Nanobody variants against a HicA family toxin

Target, an addiction module toxin of the HicA family: MPKPIKLQIVIRVLQEKGFFFVSQKGSHAKFKKDGKPTRVVIVKMSKKEIPFGTFRSILFLSGLKEGDFIGKK

Starting nanobody: QVQLVESGGGLVQAGDSLRLSCAASGLIFFNVVVGWFRQAPGREREFVASINDDGSSRYGTDSVKGRFAISRDNAKNTMYLQMNSLKPEDTAVYYCAAGFPGPYGPRYRYWGQGTQVTVSS

All structures and binding outcomes here are computational predictions, and none has been measured. Residues are numbered sequentially along each chain, not by an antibody scheme.

The site spans the target's helical residues L7, Q8, I11, R12, Q15 and E16, strand residues F20, F21 and F31, and loop residue M45. In the binder's CDR1, G26 forms a backbone-to-backbone hydrogen bond with target F21, I28 and F30 cover hydrophobic side chains, and N31 sits against target Q8 and R12. From CDR3, F100, P101 and R109 meet the polar stretch from target R12 to E16. Each variant mutates the reference, the best binder so far.

P101D/Y110F is predicted to be very helpful and becomes the reference. Binder D101 keeps the backbone hydrogen bond that proline made to target R12, and position 110 only grazes target Q15 either way. The contacts do not explain the gain, though a negative charge near that arginine may contribute.

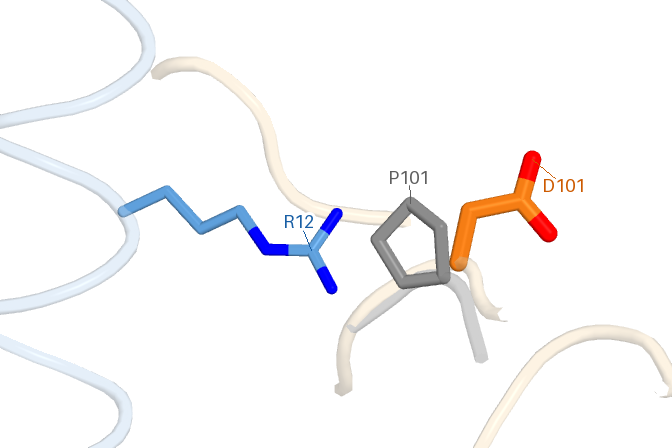
P101D beside target R12, with the old side chain in gray, the new one in orange and the target in blue. Only one of the repeated predictions is pictured each time, with dashes for its possible hydrogen bonds; the text goes by what most predictions agree on, which may be fewer bonds.

F30W/N31L/D101R/F110G is predicted to be very harmful, and the binder can no longer be placed reliably. In the reference, binder F30 covers target L7, Q8, I11 and M45, while N31 hydrogen-bonds to the backbone of target Q8 and K73. A leucine side chain cannot make those bonds, and R101 may repel target R12.

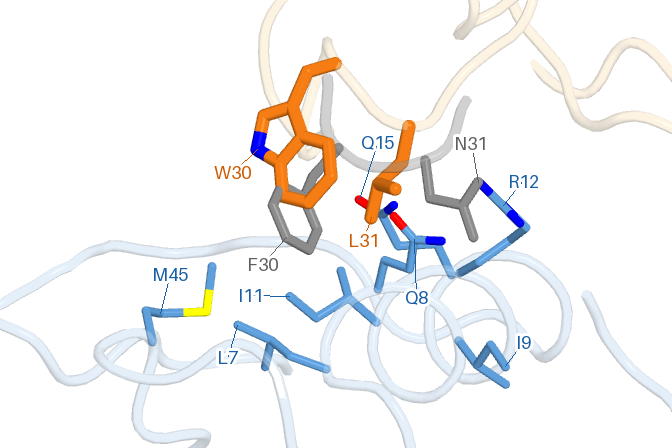
N31L and F30W with target L7, Q8, I11 and M45.

N31G/V32G/F100Y is predicted to be harmful. Binder Y100 gains a hydrogen bond to target Q15, but G31 loses the asparagine's bonds and R109 loses its bond to the backbone of target E16. Two adjacent glycines may also loosen CDR1.

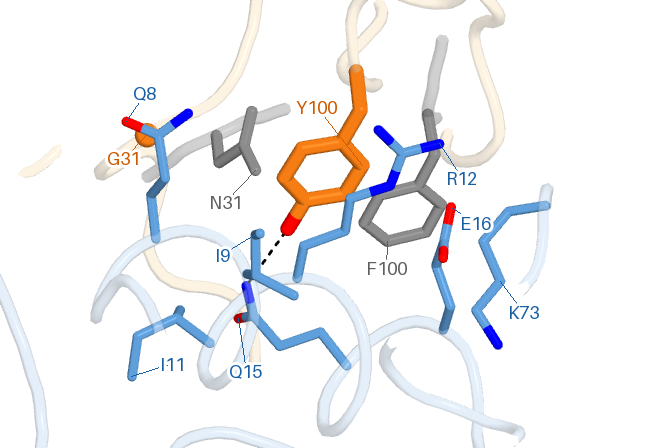
F100Y and N31G with target Q8, R12, Q15 and E16.

For N31F/D101R, the predicted effect is very harmful, with no dependable binding geometry. Phenylalanine cannot replace the hydrogen bonds of binder N31, and the charge next to target R12 is again reversed. Either could be responsible.

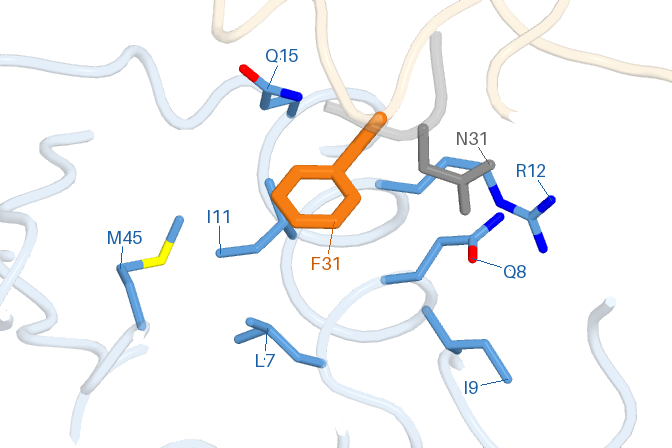
N31F near target Q8, I11 and R12.

G26R/I28L/N31Y/F110I is predicted to be harmful. Binder Y31 trades the asparagine's hydrogen bonds for packing against target Q8, I11 and M45, and binder D53 gains a salt bridge to target R12. However, F30 comes away from target L7, Q8 and I11, and L28 lacks the isoleucine's contact with target I11. R26 keeps its backbone bond and reaches target F20, while I110 has no lasting contact. It is unclear which change tips the balance.

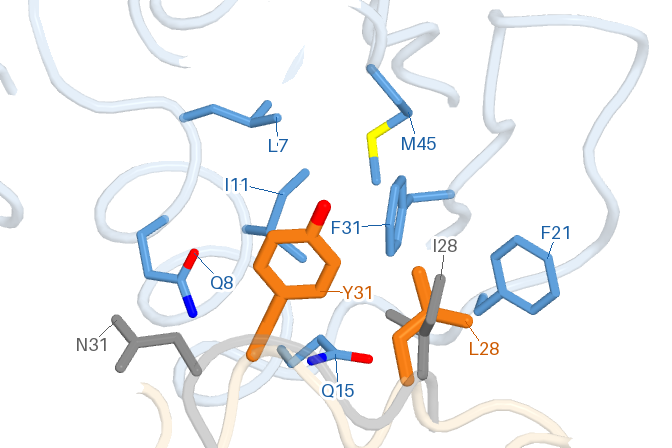
N31Y and I28L with target Q8, I11, F21, F31 and M45.

G26K/I28V/F100Q/R109Y is predicted to be very harmful and leaves the complex uncertain. Valine may be too short to cover target I11, F21 and F31 as I28 does. The variant also removes the ring lying across target R12, Q15 and E16, and the arginine that bonds to the E16 backbone.

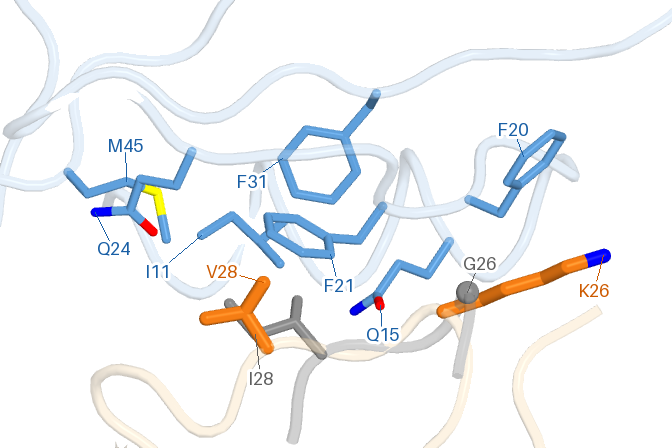
I28V and G26K with target I11, F20, F21 and F31.

The prediction for G26L/I28L/N31Q/F100Y is also very harmful. There is no trustworthy structure to inspect, but the longer glutamine may misplace the amide that binder N31 offers the target backbone. Leucine at 26 may also strain the pairing with target F21.

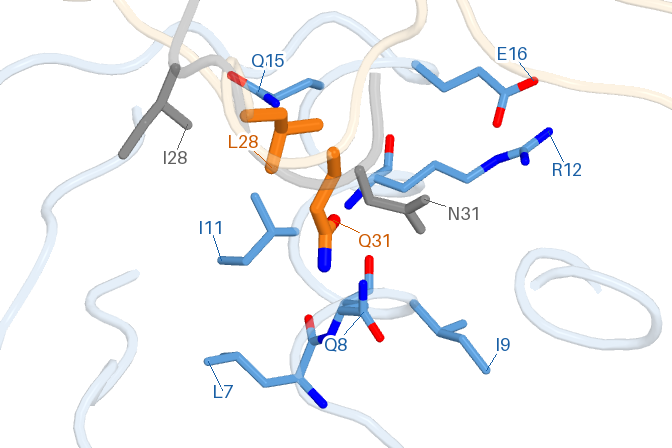
I28L and N31Q laid onto the reference pose, near target Q8, I11 and Q15.

L27F/I28V/N31F is predicted to be very harmful, and its placement is unresolved. In the reference, binder L27 rests on target Q15, I28 meets the target's aromatic pair F21 and F31, and N31 supplies hydrogen bonds. Two added rings around a shortened residue 28 plausibly spoil that fit.

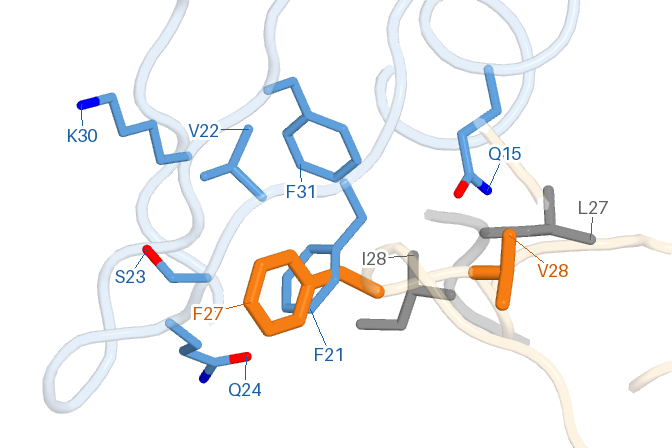
I28V and L27F overlaid on the reference pose, with target Q15, F21 and F31.

I28L/N31Y/V34A/G102K is predicted to be helpful, and all four mutations are carried forward. As in the earlier variant with I28L/N31Y, binder L28 lies against target F21 and F31, and Y31 covers target Q8, I11 and M45 as F30 withdraws. Binder D53 forms a salt bridge with target R12 and a backbone hydrogen bond to target Q8. A34 stays out of contact, but K102 adds a salt bridge to target E16 where glycine held nothing. That charge pair may explain the better result, although this variant also differs from the earlier one at 26, 34 and 110.

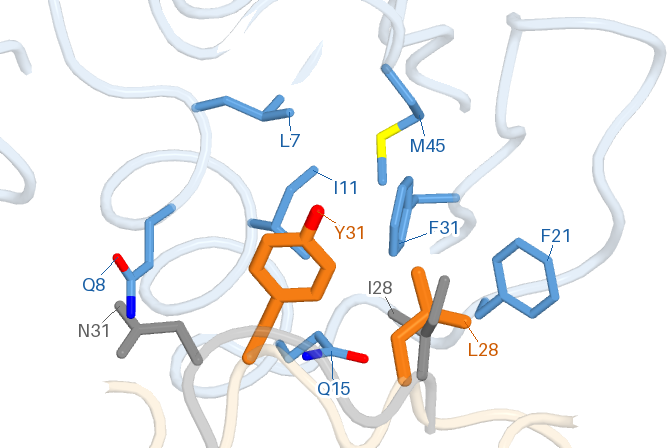
I28L and N31Y among target Q8, I11, F21, F31 and M45.

Against this new reference, L28I/Y31V/F100G/R109P is predicted to be very harmful, with no clear docking arrangement. Binder Y31 and F100 both lay rings on the target helix, and valine and glycine probably cannot cover the same surface. Proline also lacks the side chain that bonds to the backbone of target E16.

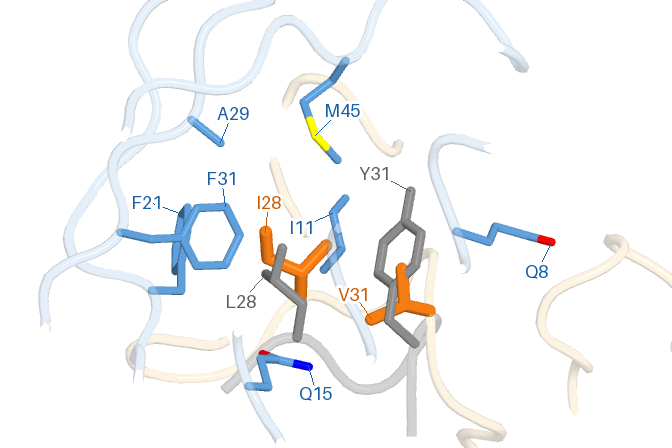
L28I and Y31V with target I11, F21, F31 and M45.

G26K/Y31W is predicted to be very harmful and gives no reliable complex. Tryptophan may be too bulky for the tyrosine's place among target Q8, I11 and M45, or losing glycine may disturb the backbone bond to target F21.

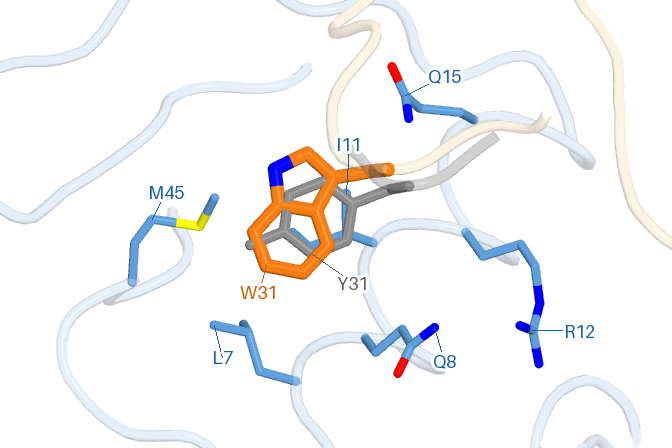
Y31W beside target Q8, I11 and M45.

Together, L27V/L28V/Y31M/D54N are predicted to be very harmful, leaving the binder's position in doubt. Shorter, branched valines may reach target Q15, F21 and F31 less well than the leucines, and methionine replaces a flat ring with a flexible chain. Binder D54 only brushes target Q8, so it has little direct contact to lose.

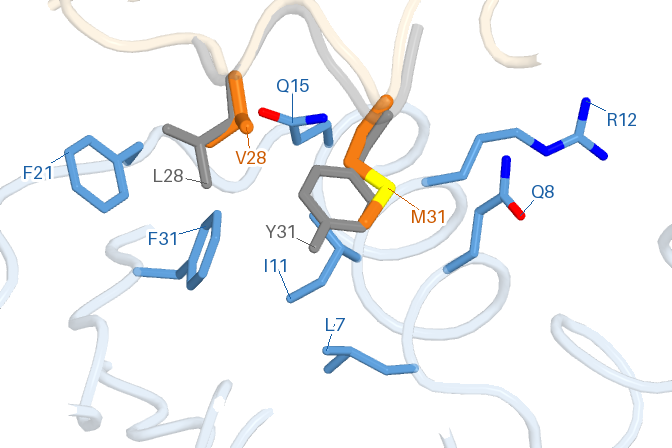
Y31M and L28V with target Q8, I11, F21 and F31.

V32G/F100E is likewise predicted to be very harmful, with no settled binding mode. Binder V32 has only marginal contact with target Q15, whereas F100 spans target R12, Q15 and E16. Glutamate gives up that broad surface and may be repelled by E16, while glycine may make CDR1 more mobile.

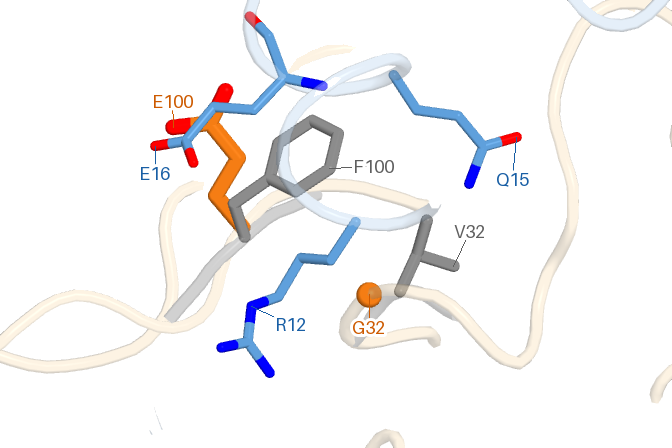
F100E and V32G laid onto the reference pose, with target R12, Q15 and E16.

L28S/F100G is predicted to be very harmful, and no credible interface emerges. The likely cause is hydrophobic packing lost from two loops at once, against target F21 and F31 on one side and the target helix on the other.

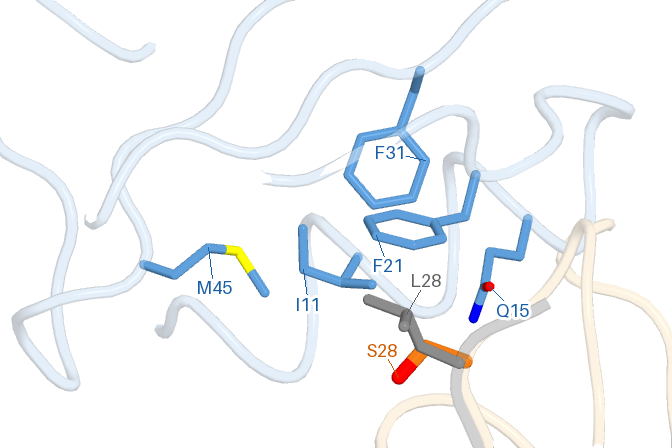
L28S overlaid on the reference pose, near target Q15, F21 and F31.

G26V/L27N/Y31D/F100T comes out as very harmful in the prediction, again without a usable placement. Small polar side chains replace three that pack along the target helix. Aspartate at binder position 31 seems especially ill suited to the nonpolar target residues I11 and M45.

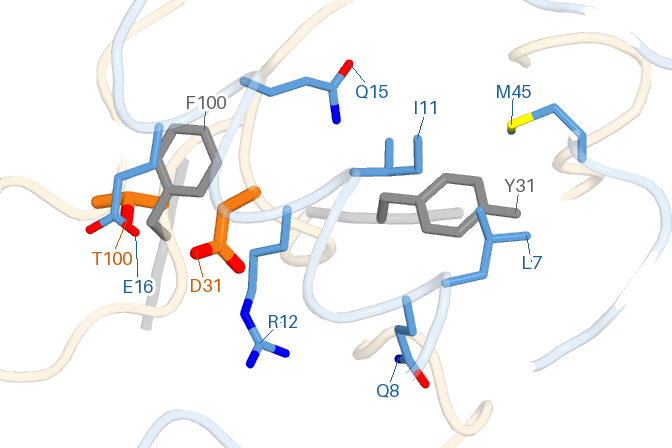
Y31D and F100T laid onto the reference pose, with target I11, R12, E16 and M45.

F29L/F30W/V33T is predicted to be helpful and becomes the reference. None of the three old residues holds a steady target contact, and afterwards only W30 does, through a backbone hydrogen bond to target Q8. Since that bond does not use the indole ring, the gain may come from a better CDR1 shape. No single mutation can be credited.

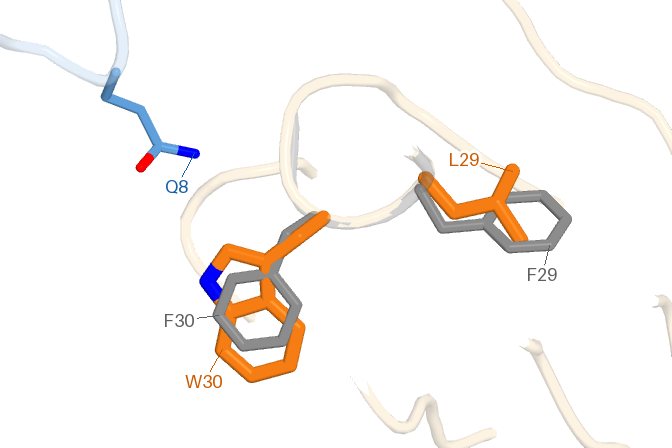
F30W and F29L with target Q8.

Y31R/D53E/F100Y/R109L is predicted to be very harmful, and the interface cannot be modelled with confidence. Arginine would bring a charge next to target I11 and M45, and leucine cannot keep the hydrogen bond from binder R109 to target E16. The longer E53 may also fit the salt bridge to target R12 less well.

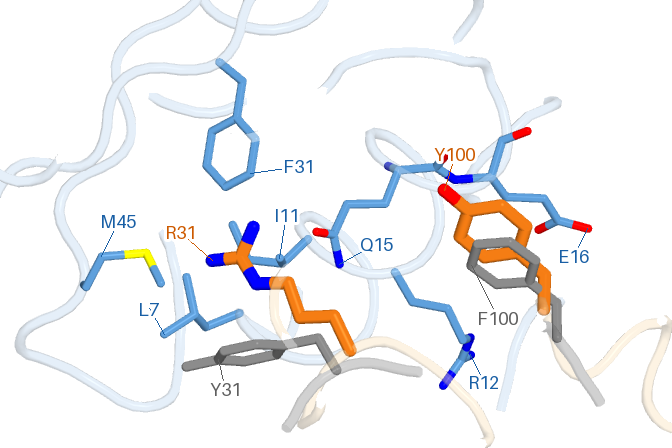
Y31R and F100Y overlaid on the reference pose, with target I11, R12, E16 and M45.

G26R/L28F/W30F is predicted to be very harmful. All three positions keep their backbone hydrogen bonds, F28 extends its packing to target M45, and binder V2, L27 and F110 gain contact with target F20. These contacts do not explain the loss, and they show that touching more of the target need not improve a design.

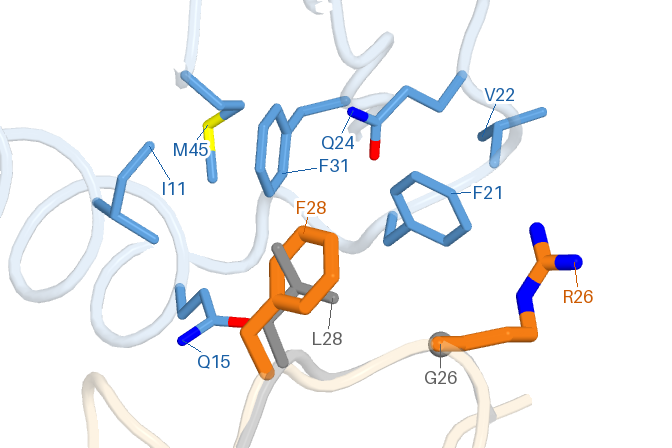
L28F and G26R with target Q15, F21, F31 and M45.

The best design overall carries I28L/F29L/F30W/N31Y/V33T/V34A/P101D/G102K/Y110F and is predicted to be far better than the start.

Final nanobody: QVQLVESGGGLVQAGDSLRLSCAASGLLLWYVTAGWFRQAPGREREFVASINDDGSSRYGTDSVKGRFAISRDNAKNTMYLQMNSLKPEDTAVYYCAAGFDKPYGPRYRFWGQGTQVTVSS

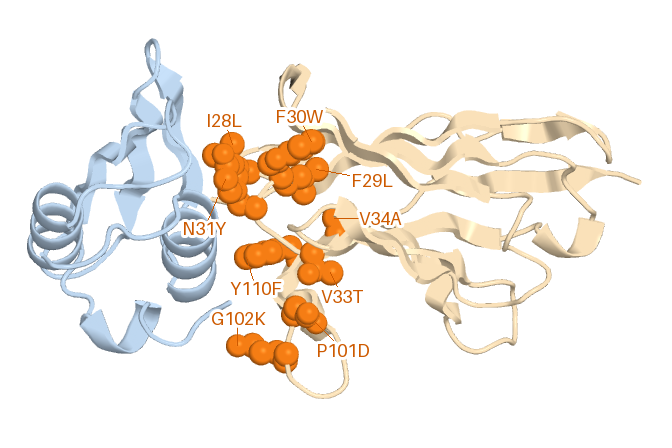
The final complex, with the target in pale blue, the binder in pale orange and side chains that differ from the start as orange spheres.

The predictions favor a binder whose CDR1 covers the target's hydrophobic patch. That means glycine at 26 pairing with the backbone of target F21, leucine at 27 on target Q15, and leucine or isoleucine at 28 against target F21 and F31. In the best combination, tyrosine at 31 covers target Q8, I11 and M45, and the W30 backbone bonds to target Q8.

Along the helix they favor phenylalanine at binder position 100, with complementary partners around it: D53 for target R12, K102 for target E16, and R109 for the E16 backbone. Binder D101 and F110 are worth keeping together, although their contacts do not account for their benefit.

The predictions argue against replacing binder G26, F100 or R109, putting valine, serine or phenylalanine at 28, placing a charge at 31, or putting arginine at 101. Every variant combines mutations, so these are patterns across designs rather than isolated effects.